# Fitting a Helical Minibinder to a Nucleotidyltransferase

The target was a nucleotidyltransferase from Actinomycetota, or possibly one domain of it. Its binding site combined a largely nonpolar surface, formed by helices, with loops bearing aromatic and charged side chains.

Target sequence: MSSHALERRDAARLTHIVGACERIEHYCSTGRSSLDDHRTYDAVLHCLTVIGEALGALSDDAYARLGSVPANIPKAQRNLIVHEYWRVDPEIIWATVERAIPALRVDATAALGT

The starting design was a 66-residue minibinder with two helices, the second of which supplied most of the interface.

Starting sequence: SKEEIKEEYEKYIALVQKYTKLFKERVKGLPEDDPEYIAALNQYDLTMFLLNLNYSYEYERLKKQQ

Modelled complex:
Amino acid sequence: MSSHALERRDAARLTHIVGACERIEHYCSTGRSSLDDHRTYDAVLHCLTVIGEALGALSDDAYARLGSVPANIPKAQRNLIVHEYWRVDPEIIWATVERAIPALRVDATAALGT
Amino acid sequence: SKEEIKEEYEKYIALVQKYTKLFKERVKGLPEDDPEYIAALNQYDLTMFLLNLNYSYEYERLKKQQ
């Protein structure tokens, strides 16, 4: 069963993950100080929500292809609208950009491979 | 090393505990359909997702060094 073709919806979600990772890497190409710009911060945060939603929507088969991604990813993102009342700690965001995003891009690209 | 993995896990758990407490304090007394509750939950869920993702990939990196 794991050798079967990837479902169309899962392929679309993995493609969204790859694209979001690539955009994050581009936005942060000059390093941590990229997040000091509010527009860049908001763009990165949005890409992270795209990644989270897509990961949570993957079928078990597609998720298994990712390998290193944690099994307990939160399933649903509620209506994520940037509000003045909530912000993720930028150091947590930067740790994600530095440590996880390049590896996730590689894993998601591999999962799309046929 | 096992010591590095233990240290990373402890840092991850401490951050989870910190942001769980902050979330609970922020939503205390709010119904779940309150816009403030929804905003706090979105912040909390994304924070937990990022902490988990960071720890998972750091664990794999450290495991490969052994």

Each step applied one or more edits to the reference, meaning the best design so far, and compared the variant with it. All structures and outcomes here were computed by prediction, and none was measured in an experiment. Target residues are always identified as such, and all other residues belong to the binder.

## The polar rim

The first step, Y19K, left predicted binding essentially unchanged. On the first helix, Y19 had rested against target D89 and I92 and formed a hydrogen bond to the aspartate. Lysine replaced these contacts with a salt bridge to target D89, while a separate bridge between E8 and target R99 disappeared. An exposed carboxylate can pair with either a hydroxyl or an amine, which may explain the even trade. The reference kept Y19.

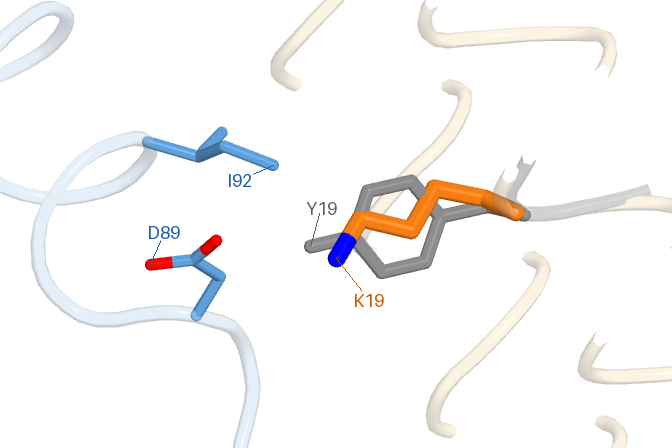
Y19K is shown beside target D89 and I92, with the old side chain in gray, the new one in orange and target residues in blue. These views use one predicted model apiece and draw its polar contacts as dashes; some don't hold up in repeat predictions, and the text doesn't count them.

With E36M+A39K+N54W, predicted binding was reduced. All three positions lay on the second helix. M36 gave up the glutamate's contact with target Y85 and only grazed target W86, whereas K39 stayed against that tryptophan and added a salt bridge to target E84. W54 still touched target A95 but lost the asparagine's packing and hydrogen bond with target T96. Meanwhile, target R99 lost its bridge to E8 and acquired a like-charged neighbor in R61. The losses apparently outweighed the gains, although no single edit could be blamed, and none was kept.

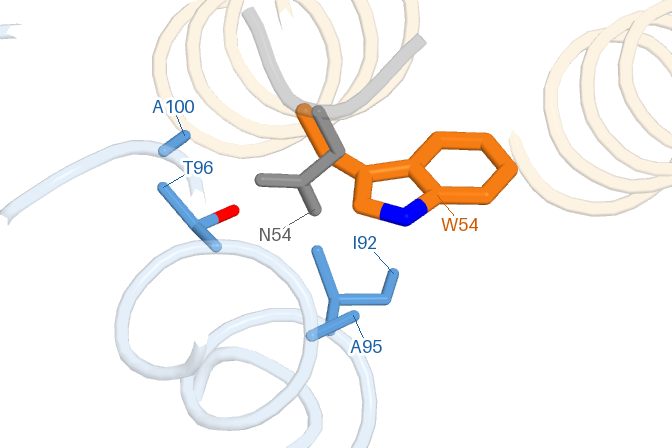
N54W is shown with target I92, A95, T96 and A100.

## The hydrophobic center and its border

L50G+S56A greatly reduced predicted binding and was discarded. L50, midway along the second helix, had nestled among target L48, I92 and T96, but glycine offered only a backbone hydrogen bond to the threonine. A56 lost the serine's contact with target P70, as did nearby N52. Removing a leucine from a nonpolar hollow leaves a cavity, and glycine also tends to destabilize helices. L50G was therefore the likelier cause, though the paired edits could not establish this.

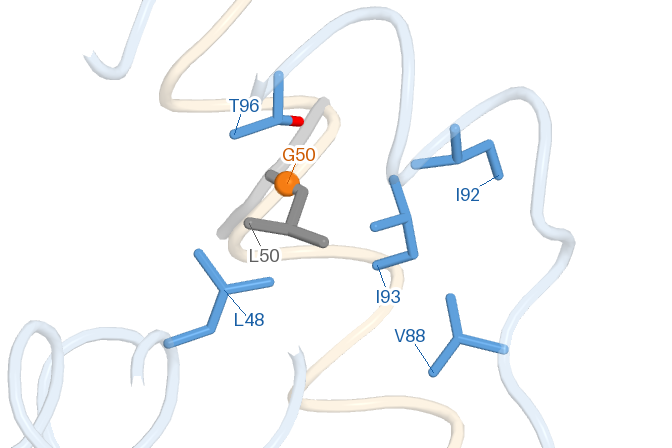
L50G is shown among target L48, V88, I92, I93 and T96.

Predicted binding was about the same after N52L. Both asparagine and leucine leaned on target P70, and the more hydrophobic side chain found no additional partner, so N52 stayed. The bridge from E8 to target R99 again vanished without an evident penalty, suggesting that it contributed little.

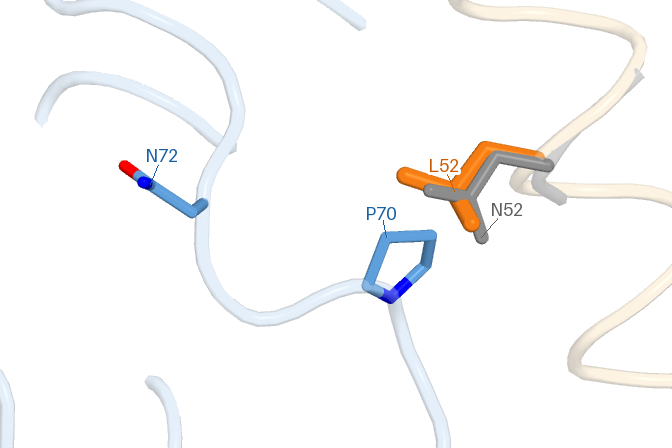
N52L is shown next to target P70 and N72.

The next step, R26F+E36V+L50K, sharply reduced predicted binding. In the reference, R26 and E36 had touched target W86 and Y85, respectively, while L50 occupied the center. The variant could not be placed reliably on the target, so its contacts were unknown. Burying a charged lysine among nonpolar side chains would be costly and offered a plausible explanation, but the other edits may have contributed. All three were dropped.

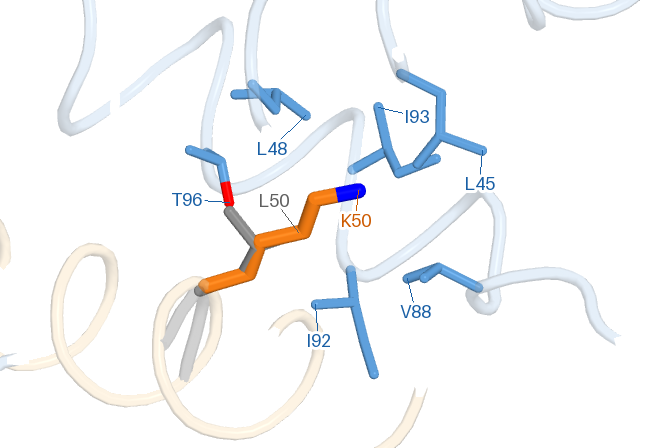
L50K is shown near target L48, I92 and T96, with the variant laid onto the earlier design's pose.

## The loop around target P70

E60M made no appreciable difference to predicted binding. Near the end of the second helix, E60 had only brushed target S68, whereas methionine lay against target S68 and P70. However, N52 lost contact with that proline, the E8 salt bridge opened, and R61 approached the like charge of target R99. These changes may have offset the added packing, and the reference stood.

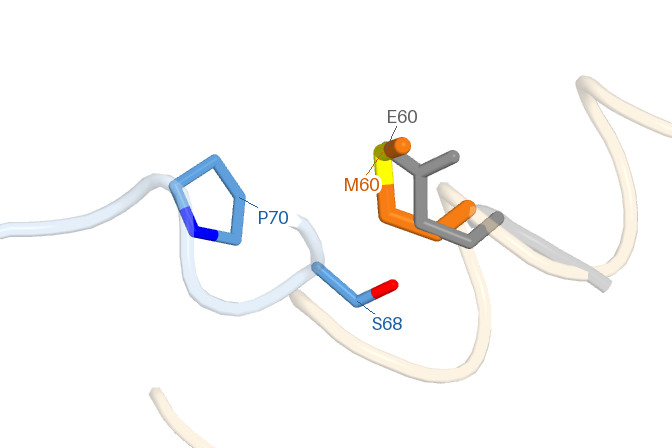
E60M is shown alongside target S68 and P70.

After E8D+Y57F, predicted binding was greatly reduced. The shorter D8 preserved the salt bridge to target R99, but the contacts at position 57 changed completely. Tyrosine had stretched across target S68, V69, A100, A103, L104 and D107, with a hydrogen bond to the aspartate, whereas phenylalanine rested on target P70. L46 also lost contact with target L45, and N52 with target P70. A bulky ring without its polar anchor may have shifted how the helix sat, although E8D could not be excluded as a cause. Neither edit was retained.

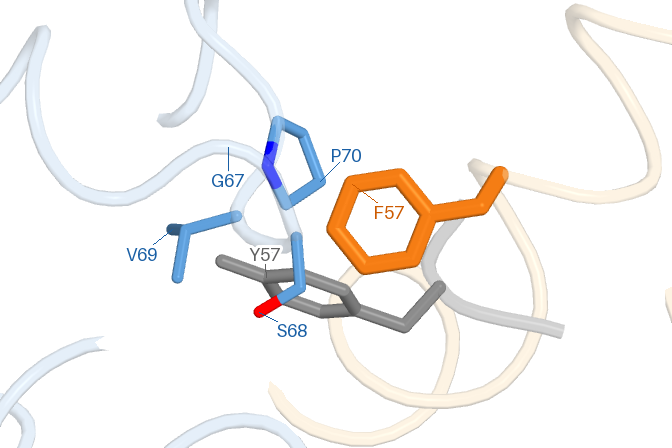
Y57F is shown with target G67, S68, V69 and P70, with the old binder laid onto the new pose.

D45K+Y57A improved predicted binding and became the reference. Position 45 remained marginal, with both aspartate and lysine just reaching target Q77. A57 surrendered most of the tyrosine's contacts but still touched target A100, and its backbone formed a hydrogen bond with the backbone of target S68. In addition, S56 gained hydrogen bonds to the backbone of target S68 and V69, and L53 met target V69.

Removing the ring may have let the helix settle closer to the loop, an option that phenylalanine would not have offered. The charge reversal at position 45 was not tested alone, however, so the gain belonged to the pair.

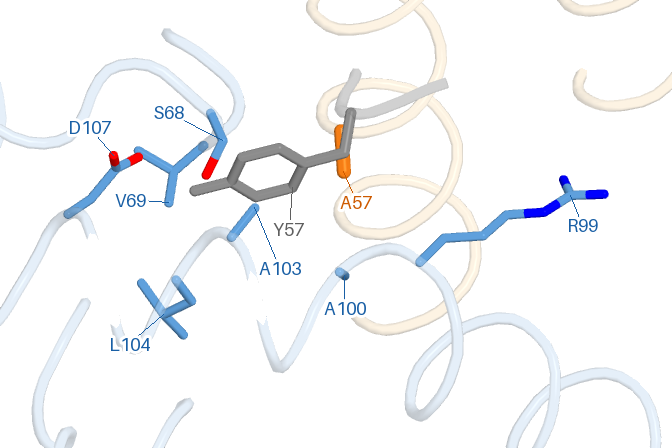
Y57A is shown with target S68, V69, A100, A103, L104 and D107.

## The loop around target W86 and the binder's flanks

Predicted binding improved with Q43S, which was carried forward. Glutamine, on the second helix, had lain against target R87 and formed a hydrogen bond to its backbone. Serine preserved that bond while touching target W86, and L50 gained contact with target T96. Because this edit came alone, the benefit could be assigned to it. A shorter donor probably satisfied the same backbone at closer range, with less flexibility to lose on binding.

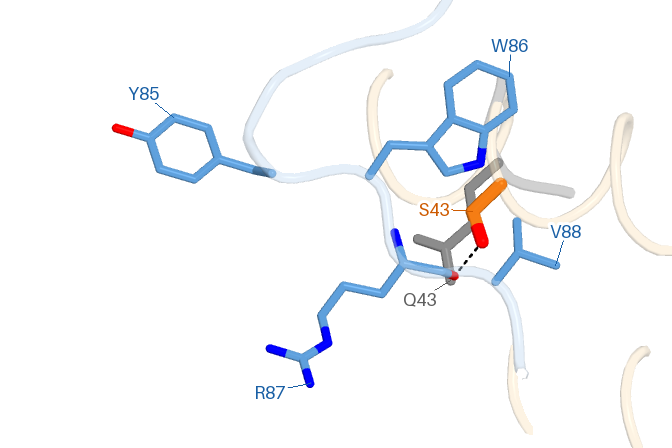
Q43S is shown beside target Y85, W86, R87 and V88.

Y59K left predicted binding effectively unchanged and was not adopted. Neither side chain made a persistent contact with the target from this position late in the second helix. Even a large change in chemistry can matter little outside the interface.

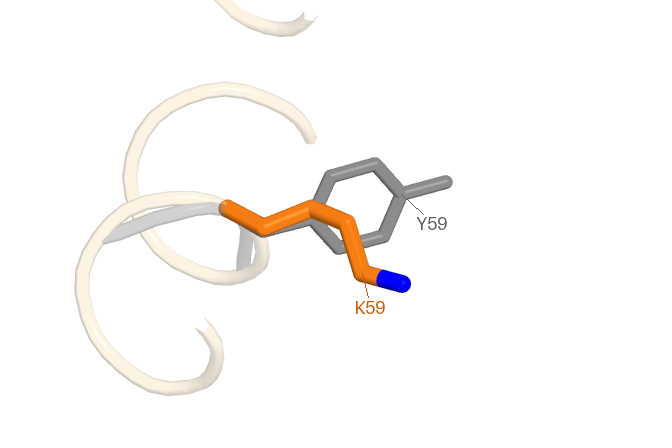
Y59K is shown with no target residue close enough to be drawn.

For R26Y+L51Q, the result was a large reduction in predicted binding. R26 had no stable target contact in this reference, and tyrosine added one with target W86. Q51 remained against target I92, as leucine had been, but presented a polar amide to a hydrocarbon side chain. A40 and N42 picked up contacts with target W86 and I81, respectively, while S56 lost its hydrogen bonds to target S68 and V69. Either the polarity mismatch or a shift caused by the new ring could have been responsible, and both edits were set aside.

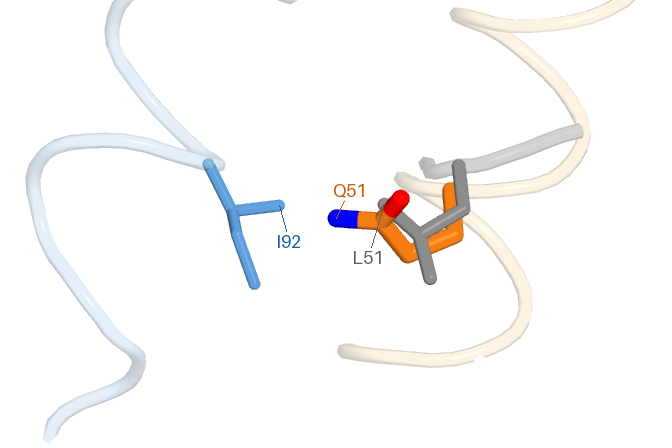
L51Q is shown against target I92.

The combination L46M+N52S+E60A improved predicted binding, and all three edits entered the reference. L46 had contacted target V88, whereas methionine reached target L48, T49 and W86 as well. Its flexible, unbranched chain seemed well suited to spanning the space between helix and loop. S52 largely withdrew from target P70, A60 settled against target S68, and N42 gained a hydrogen bond to the backbone of target I81.

The broader packing of M46 was an attractive explanation, but no variant isolated it. The gain came even though S43 left target W86 and S56 lost its hydrogen bonds to the target backbone, so those interactions appeared dispensable.

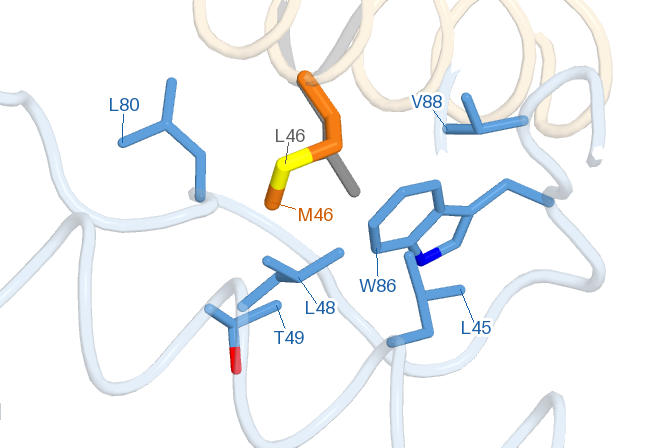
L46M is shown among target L45, L48, T49, L80, W86 and V88.

Following N42H, predicted binding was much as before. Histidine kept the asparagine's contact with target W86 and added target Q77 and V82, but forfeited the hydrogen bond to the backbone of target I81. Extra packing seemingly balanced the lost polar interaction, and N42 was retained.

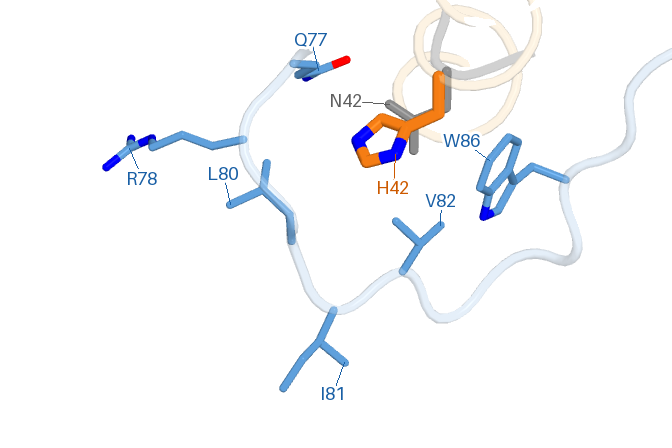
N42H is shown with target Q77, I81, V82 and W86.

A39R produced no clear change in predicted binding. Alanine had sat against target W86, while the longer arginine lay on target Y85. M46 gained contact with target L80, but the N42 hydrogen bond and the E8 salt bridge were lost. This edge of the site appeared to accommodate a large side chain without rewarding it, so A39 remained.

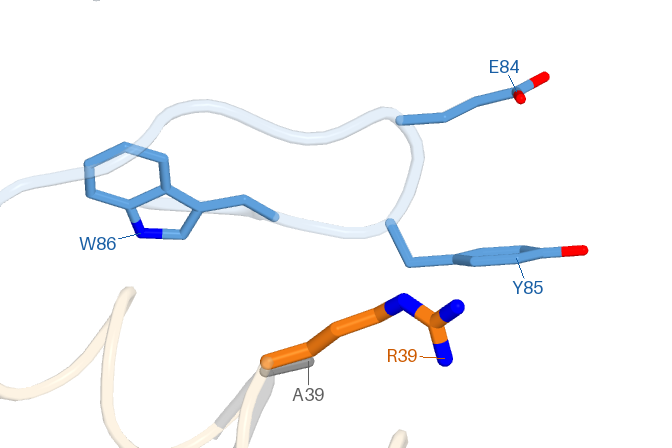
A39R is shown near target E84, Y85 and W86.

## The helical surface around target T96

N54W, now made alone, left predicted binding about unchanged and was not kept. Tryptophan lost the asparagine's hydrogen bond to target T96 and lay across target A95 and R99. The threonine instead engaged L53 and the backbone of L50, which may have compensated. This suggested that N54W alone did not explain the earlier reduction with E36M+A39K+N54W, although the reference had since changed.

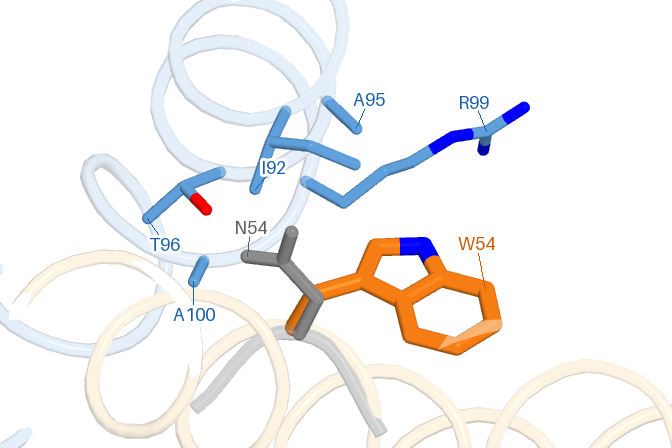
N54W is shown beside target A95, T96 and R99.

With N54V, predicted binding also held roughly steady. Valine covered target A95, T96 and R99 but could not make the side-chain hydrogen bond. E58 gained a salt bridge to target R99, while N42 lost its bond to target I81. Position 54 thus seemed able to exchange hydrogen bonding for nonpolar contact at little cost, and the reference kept its asparagine.

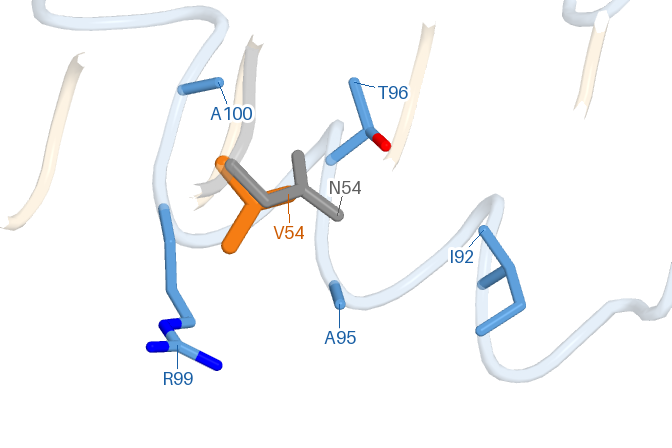
N54V is shown with target I92, A95, T96, R99 and A100.

## The interface as a whole

The best design carried Q43S+D45K+L46M+N52S+Y57A+E60A. Its predicted binding was greatly improved over that of the starting design, and its interface was modelled with confidence.

Final sequence: SKEEIKEEYEKYIALVQKYTKLFKERVKGLPEDDPEYIAALNSYKMTMFLLSLNYSAEYARLKKQQ

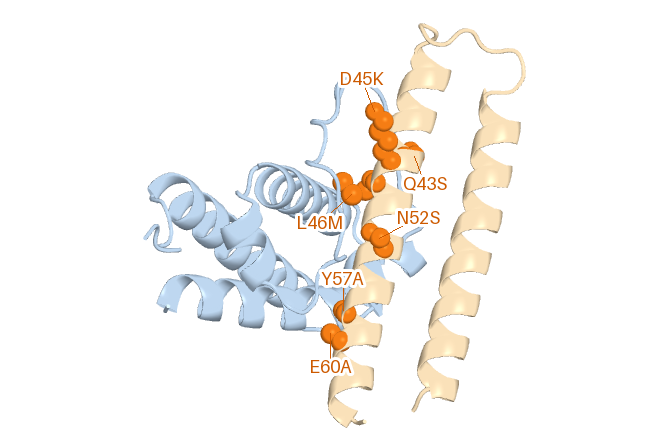
The final complex is shown with the target in pale blue, the binder in pale orange and the side chains that differ from the start as orange spheres.

The predictions favored a hydrophobic stripe along the second helix, made of M46, F49, L50, L51 and L53. L50 sat among target L48, I92, I93 and T96, and M46 linked that center to the loop around target W86. F49 and L53 were never edited, so their importance was inferred from contacts alone. Beside the stripe, the favored side chains were small: a short hydrogen-bond donor at position 43 for the backbone of target R87 and, as parts of combined edits, alanines at positions 57 and 60 against target S68. Positions 19, 39, 42, 52, 54 and 59 tolerated the single edits tried without benefiting from them.

The choices to avoid, each seen only alongside other edits, were glycine or lysine at position 50, a polar residue at 51, and phenylalanine at 57. Overall, the predictions favored a filled, nonpolar center flanked by compact side chains that fitted closely against the target's loops.